# Shaping a nanobody against a GYD domain protein

One leucine, on a strand of the target, touches all three binding loops (CDRs) of the starting nanobody. Around it lie neighboring strands, a loop, and helices rich in charged side chains. The target is a GYD domain-containing protein from Syntrophorhabdus aromaticivorans.

Target sequence: MPIYIMISTLTDEGRKTLKKHPDRIEEVNREIENMGAKVLAQYAVLGQYDFINILDAPNNEAIAKISIELGSRGTIQIVTLPAIPVDEFIEKWGT

Starting nanobody: DVQLVESGGGLVQAGGSLGLSCAASGTTSTAVYMGWYRQAPGKQREMVATSLEGGSLTYADSAKGRFTISRDNAKNTVYLQMNSLKPEDTAVYYCNYIYLTSSLRFEDYWGQGTQVTVSS

Backbone model:
Amino acid sequence: MPIYIMISTLTDEGRKTLKKHPDRIEEVNREIENMGAKVLAQYAVLGQYDFINILDAPNNEAIAKISIELGSRGTIQIVTLPAIPVDEFIEKWGT
Amino acid sequence: DVQLVESGGGLVQAGGSLGLSCAASGTTSTAVYMGWYRQAPGKQREMVATSLEGGSLTYADSAKGRFTISRDNAKNTVYLQMNSLKPEDTAVYYCNYIYLTSSLRFEDYWGQGTQVTVSS
Repeated sequence: MPIYIMISTLTDEGRKTLKKHPDRIEEVNREIENMGAKVLAQYAVLGQYDFINILDAPNNEAIAKISIELGSRGTIQIVTLPAIPVDEFIEKWGT
Repeated sequence: DVQLVESGGGLVQAGGSLGLSCAASGTTSTAVYMGWYRQAPGKQREMVATSLEGGSLTYADSAKGRFTISRDNAKNTVYLQMNSLKPEDTAVYYCNYIYLTSSLRFEDYWGQGTQVTVSS
């Protein structure tokens, strides 16, 4: 399955929700799994972004659906990067 | 080569409990993702519970409050404690492990499944 790096930033509403209900992270993970992707790793990060999630998902369409579903709630803004493991990248382009 | 072996399935009466385990062999690495899935006859495979190496746990709505996932990294084993079982929990239960290689590649492994049957 392809790998995606989902980068998210909390909105003001997202910060309020997370402060009161930190179990929302599990709820979001469950929703991502229900939409056919797997959360393989996740980090709360410092700086201009708030979370990084590494996802295993079947295709771009699945990721687009997830991004719209989560973003439409007004709690996060999402940027998603399709990713290629470096060894795969080198193997396919080496000679 | 990594091999996954589920155990603990069987027949149990409604309201009963059952503990599943899944042990990985063929690696000393710790899986970044350990999950339990199930597939009932005529239905698609669905997530039941997942455990990330970092400690994050996720449960399906049908499992929350009744099932508990846990892991023992030293034994490379994931567990699913199932309580208050219902006939609707009847399914083949599969474990799923994902490893991250040194090249940041994810390698996906599935067990062959263990039957859980809950009689009324």

Every structure and outcome here is computed, and none has been confirmed by experiment. Residues are numbered sequentially along each chain, not by an antibody scheme. All mutations are in the nanobody, and each mutant is built from and compared with the baseline, the best design so far.

## Mutant 1

What comes of changing leucine 52 to glutamine, glutamate 53 to arginine, leucine 57 to threonine and serine 103 to valine?

Prediction: The mutant binds more weakly. In the baseline, Leu52 in CDR2 rests against target Val39 and Leu40, and Ser103 in CDR3 hydrogen-bonds to target Asp87. Glutamine is less hydrophobic and valine lacks a hydroxyl, but no reliable complex emerges to show which change matters.

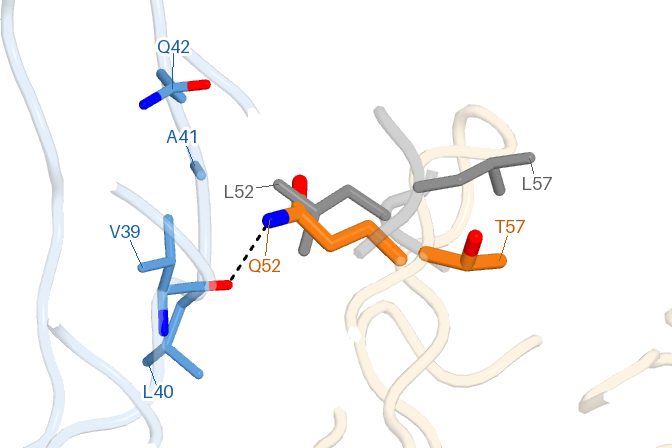
Leucine 52 to glutamine and leucine 57 to threonine near target Val39 and Leu40, with old side chains gray, new ones orange and target residues blue. These views use one predicted model apiece and draw its polar contacts as dashes; the description keeps to bonds found in a majority of the models.

## Mutant 2

How do tyrosine 33 to leucine and leucine 52 to phenylalanine fare?

Prediction: They are deleterious together. Tyr33 in CDR1 hydrogen-bonds to target Glu33 and lies against target Lys38 and Leu40. Leucine cannot make that bond, and phenylalanine may crowd the strand, though the mutant's placement is too uncertain to tell.

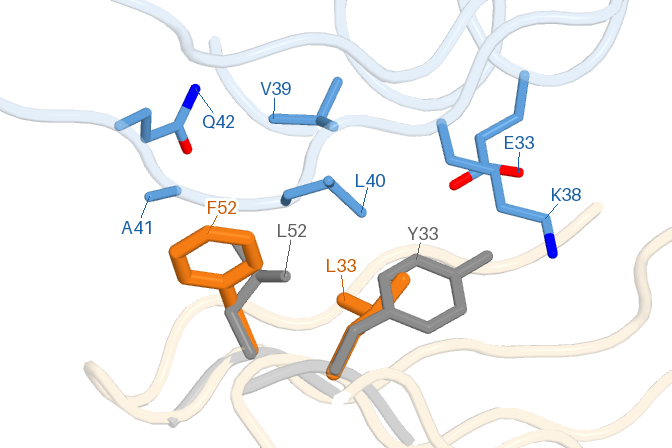
Tyrosine 33 to leucine and leucine 52 to phenylalanine, overlaid on the earlier design's pose, with target Glu33, Lys38, Val39 and Leu40.

## Mutant 3

What about valine 32 to tryptophan, leucine 57 to methionine, tyrosine 59 to tryptophan and serine 103 to arginine?

Prediction: This is a poorer binder. Val32 and Leu57 only graze the target, while the Tyr59 backbone bonds to target Glu26. Arginine could in principle pair with target Asp87, but without a dependable pose the loss goes unexplained.

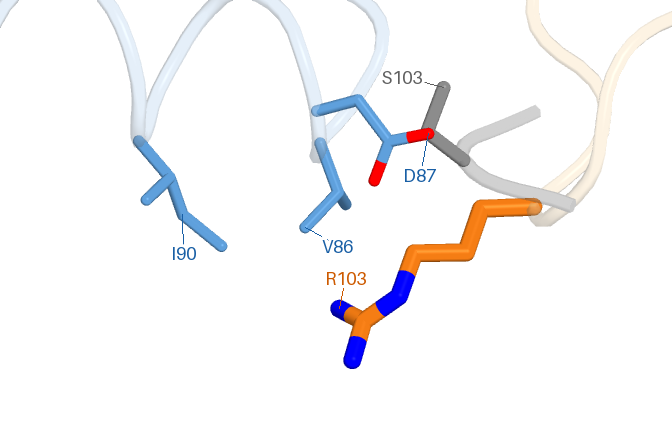
Serine 103 to arginine, with target Val86, Asp87 and Ile90.

## Mutant 4

What do leucine 52 to arginine and phenylalanine 106 to tyrosine do?

Prediction: They are neutral, and the baseline stays. Arg52 keeps leucine's contacts, adding a salt bridge to target Glu33 and a hydrogen bond to the target's Val39 backbone. Tyr106 still meets target Ile3 and Leu40 but trades Ile54 for Met1. Nanobody Tyr37 loses its bond to Glu33, so gains and losses may cancel.

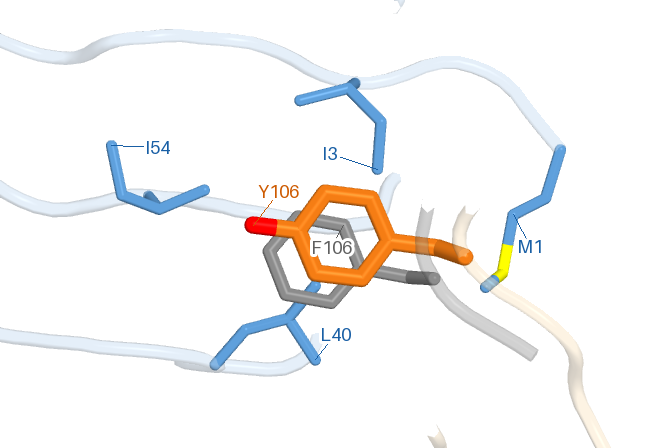
Phenylalanine 106 to tyrosine, with target Met1, Ile3, Leu40 and Ile54.

## Mutant 5

What follows from serine 56 to arginine and phenylalanine 106 to arginine?

Prediction: The pair comes out behind. Ser56 hydrogen-bonds to target Asn29 and Gln42, and Phe106 covers target Ile3, Leu40 and Ile54. A charge on that hydrophobic patch is plausibly costly, although the new contacts cannot be modelled with confidence.

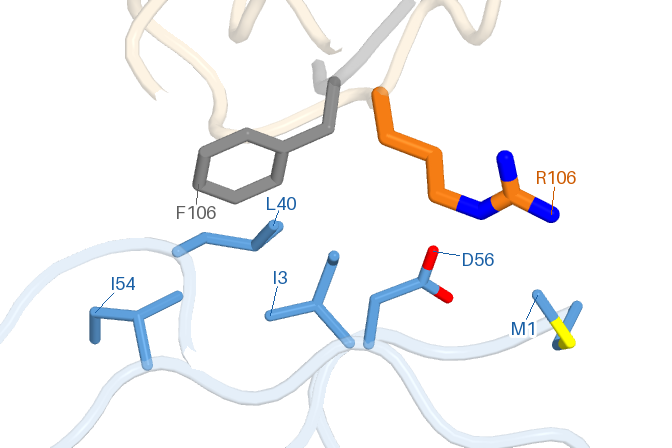
Phenylalanine 106 to arginine, with target Ile3, Leu40, Ile54 and Asp56.

## Mutant 6

How does the design respond to leucine 57 to valine and threonine 58 to isoleucine?

Prediction: It binds more weakly. Leu57 is peripheral, but Thr58 nestles among target Glu26, Asn29 and Arg30. This polar helix face may disfavor a larger, nonpolar side chain, though no trustworthy pose supports the idea.

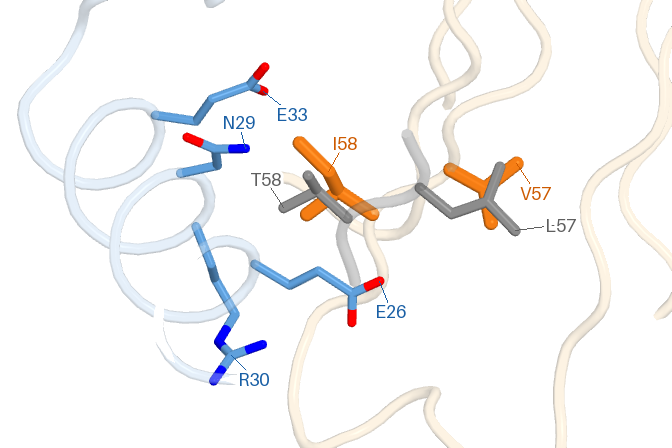
Threonine 58 to isoleucine and leucine 57 to valine, with target Glu26, Asn29, Arg30 and Glu33.

## Mutant 7

What is the effect of serine 56 to methionine and serine 103 to proline?

Prediction: The pair is beneficial and becomes the baseline. Met56 exchanges serine's hydrogen bonds for contact with target Ile25 and Glu26. Pro103 only brushes the target, but nanobody Ser102 takes over the bond to target Asp87, and Leu104 reaches target Ile54. Added hydrophobic contact, a stiffer CDR3, or both may be responsible.

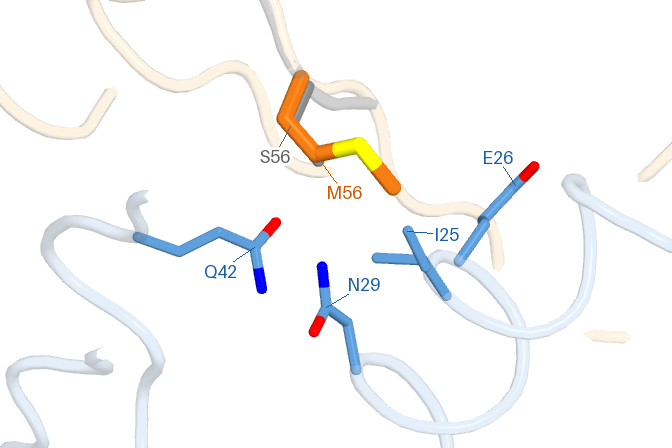
Serine 56 to methionine, with target Ile25, Glu26, Asn29 and Gln42.

## Mutant 8

Where do leucine 57 to isoleucine and tyrosine 59 to arginine lead?

Prediction: The mutant binds more tightly, and both mutations carry forward. Position 57 stays marginal. Arg59 keeps the backbone bond to target Glu26, adds another to target Arg30, and forms a salt bridge with Glu26. Nanobody Leu52 also gains target Ala41. The charge pairing is a likely contributor, though it is not tested alone.

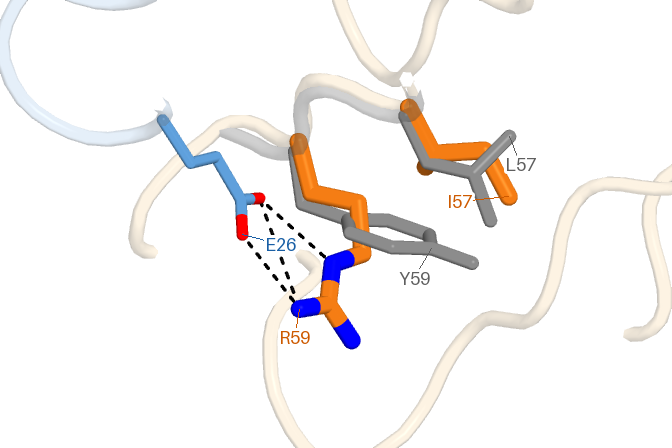
Tyrosine 59 to arginine and leucine 57 to isoleucine, with target Glu26.

## Mutant 9

What happens with tyrosine 33 to phenylalanine and leucine 104 to isoleucine?

Prediction: The result is strongly unfavorable. Phe33 still touches target Lys38 and Leu40 but has no hydroxyl for target Glu33. Ile104 gives up leucine's close fit against target Ile54 and Pro85, and nanobody Ser102 releases target Asp87. Either mutation could account for the drop.

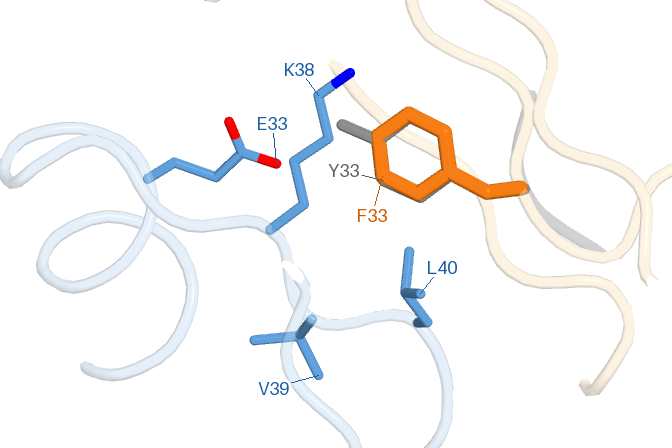
Tyrosine 33 to phenylalanine, with target Glu33, Lys38, Val39 and Leu40.

## Mutant 10

How do methionine 56 to tyrosine and phenylalanine 106 to isoleucine compare?

Prediction: They come out far behind. Tyr56 keeps methionine's contacts and adds a bond to the target's Glu26 backbone. Ile106, however, leaves target Ile54 for the charged Asp56, and nanobody Leu52 slips off target Val39 and Ala41. The lost hydrophobic contact may outweigh the new bond.

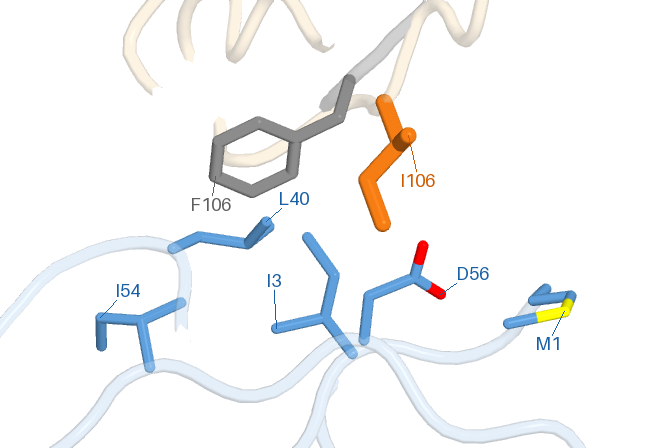
Phenylalanine 106 to isoleucine, with target Ile3, Leu40, Ile54 and Asp56.

## Mutant 11

What results from isoleucine 98 to valine, leucine 100 to glutamine, serine 102 to lysine and glutamate 107 to arginine?

Prediction: This is a better binder, and all four join the baseline. Val98 retains target Leu40, while positions 100 and 107 make no lasting contact. Lys102 replaces serine's hydrogen bond with salt bridges to target Asp87 and Glu88 and lies along Pro85. Nanobody Arg105 switches from Asp87 to Glu88. Positive charge appears to suit this acidic patch, though the four share the credit.

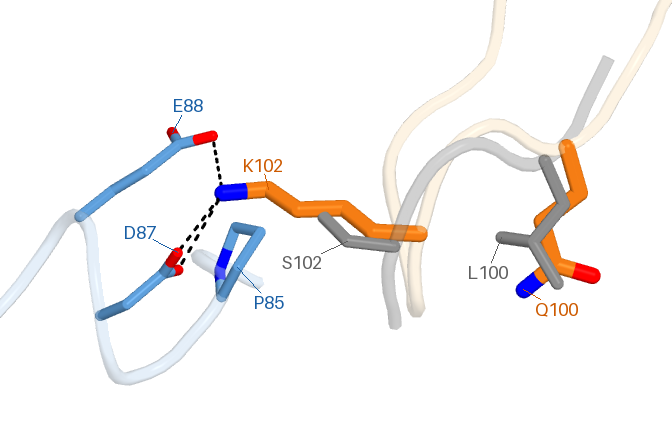
Serine 102 to lysine and leucine 100 to glutamine, with target Pro85, Asp87 and Glu88.

## Mutant 12

What about threonine 58 to serine and lysine 102 to arginine?

Prediction: Binding is much weaker. Lacking threonine's methyl group, Ser58 only skims target Glu26, Asn29 and Arg30, and nanobody Arg59 loses its backbone bond to Arg30. Arg102 keeps both salt bridges but leaves target Pro85. Shape therefore seems to matter alongside charge.

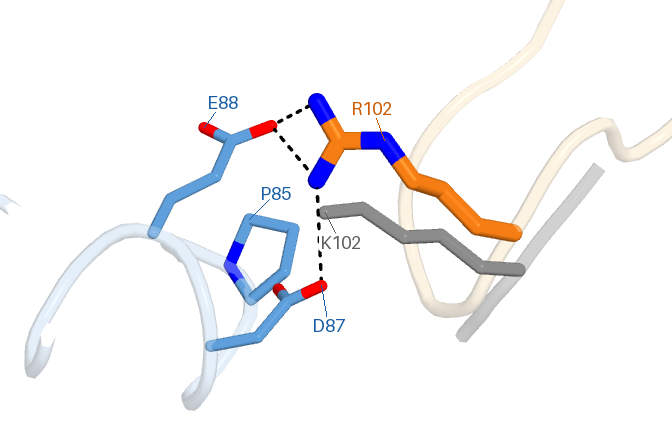
Lysine 102 to arginine, with target Pro85, Asp87 and Glu88.

## Mutant 13

How do arginine 59 to threonine and leucine 104 to isoleucine fare?

Prediction: They are strongly deleterious. Thr59 keeps both backbone bonds but cannot form the salt bridge to target Glu26. Ile104 moves from target Pro85 to Ile3 and Ala83, and nanobody Lys102 loses target Pro85 and Glu88. Both loops give up a charge pair, which may explain the fall.

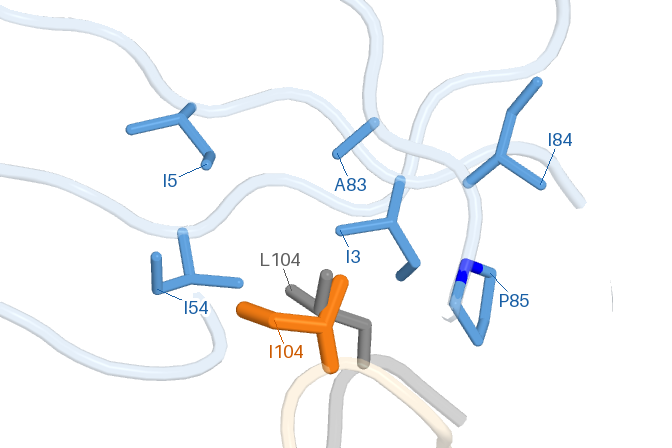
Leucine 104 to isoleucine, with target Ile3, Ala83 and Pro85.

## Mutant 14

What comes of leucine 52 to serine, isoleucine 57 to histidine, arginine 59 to histidine and leucine 104 to methionine?

Prediction: The mutant is a far poorer binder. Ser52 trades hydrophobic contact for a bond to the target's Val39 backbone, His57 remains peripheral, and His59 hydrogen-bonds to target Glu26 without a salt bridge. Met104 shifts from target Pro85 to Ile3 and Ile5. Nanobody Glu53 gains backbone bonds to target Leu40 and Gln42, apparently too little compensation.

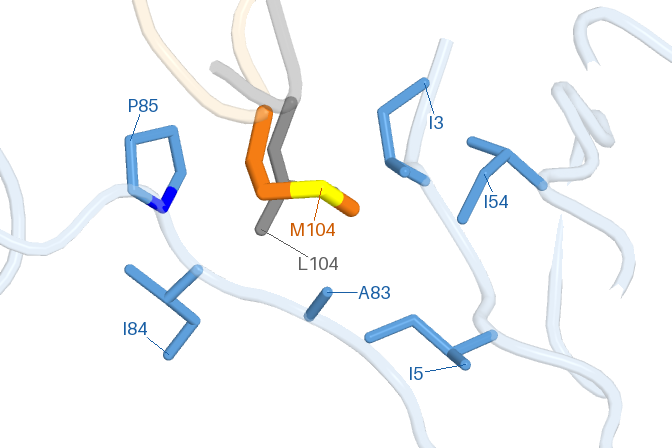
Leucine 104 to methionine, with target Ile3, Ile5 and Pro85.

## Mutant 15

What do valine 32 to glutamine and leucine 52 to tyrosine do?

Prediction: They put the design far behind. Gln32 bonds to the target's Leu40 backbone, and Tyr52 keeps leucine's contacts while bonding to target Gln42. These gains do not explain the result. The cost may lie elsewhere, as nanobody Thr58, Arg59 and Lys102 lose contacts with target Glu26, Arg30 and Pro85, respectively.

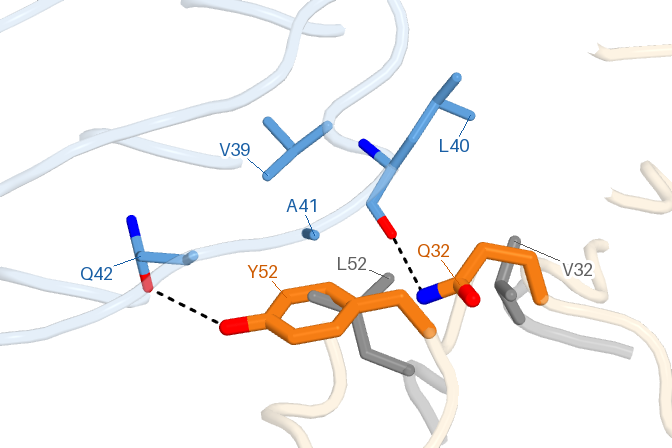
Leucine 52 to tyrosine and valine 32 to glutamine, with target Val39, Leu40, Ala41 and Gln42.

## Mutant 16

What follows from methionine 56 to glycine, isoleucine 57 to leucine, arginine 59 to tyrosine and lysine 102 to glycine?

Prediction: The set is highly unfavorable. Gly56 abandons target Ile25 and Glu26, Gly102 abandons the acidic patch, and Tyr59 retains only its backbone bond to Glu26. Position 57 changes little. Losing salt bridges in both loops is a plausible cause, and the glycines may also loosen them.

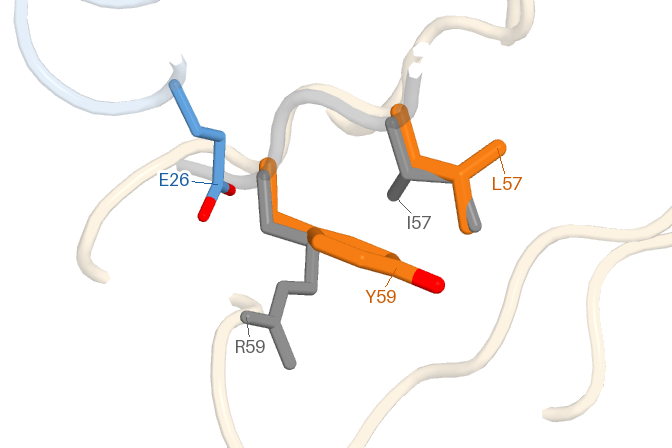
Arginine 59 to tyrosine and isoleucine 57 to leucine, with target Glu26.

## What does this target want?

The best design is mutant 11, which also carries the mutations of mutants 7 and 8. It is predicted to bind far more tightly than the starting nanobody, with moderate confidence in the modelled interface.

Final nanobody: DVQLVESGGGLVQAGGSLGLSCAASGTTSTAVYMGWYRQAPGKQREMVATSLEGGMITRADSAKGRFTISRDNAKNTVYLQMNSLKPEDTAVYYCNYVYQTKPLRFRDYWGQGTQVTVSS

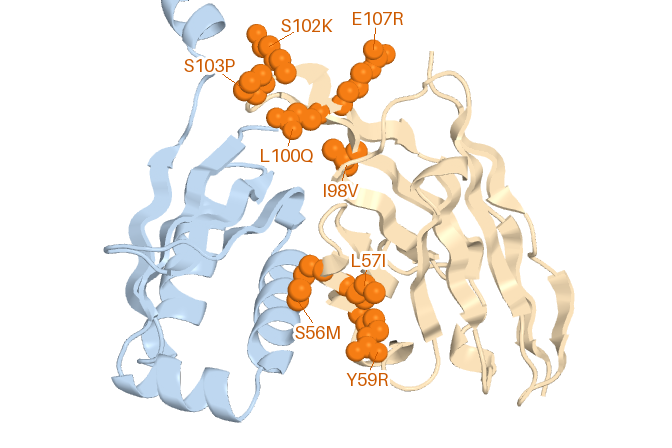
The whole final complex, with the target pale blue, the nanobody pale orange and side chains that differ from the start as orange spheres.

The predictions favor a hydrophobic center flanked by charge pairs, although no mutation is tested alone. Nanobody Tyr33, Leu52, Val98 and Phe106 surround target Leu40, with Phe106 also covering target Ile3 and Ile54. Arginine at 52 and tyrosine at 106 are tolerated together.

Along the target helix, the favored nanobody residues are Met56 against Ile25, a snug Thr58, and Arg59 paired with Glu26. The hydroxyls of nanobody Tyr33 and Tyr37 bond to target Glu33, and Asp61 pairs with target Arg30. At the other flank, nanobody Lys102 and Arg105 meet the acidic patch of target Asp87 and Glu88, while Leu104 rests on target Pro85.

The predictions argue against removing these positive charges, the hydroxyl at 33 or the aromatic ring at 106, and against replacing Thr58 or Leu104. They give little reason to add hydrogen bonds at the expense of close packing and salt bridges.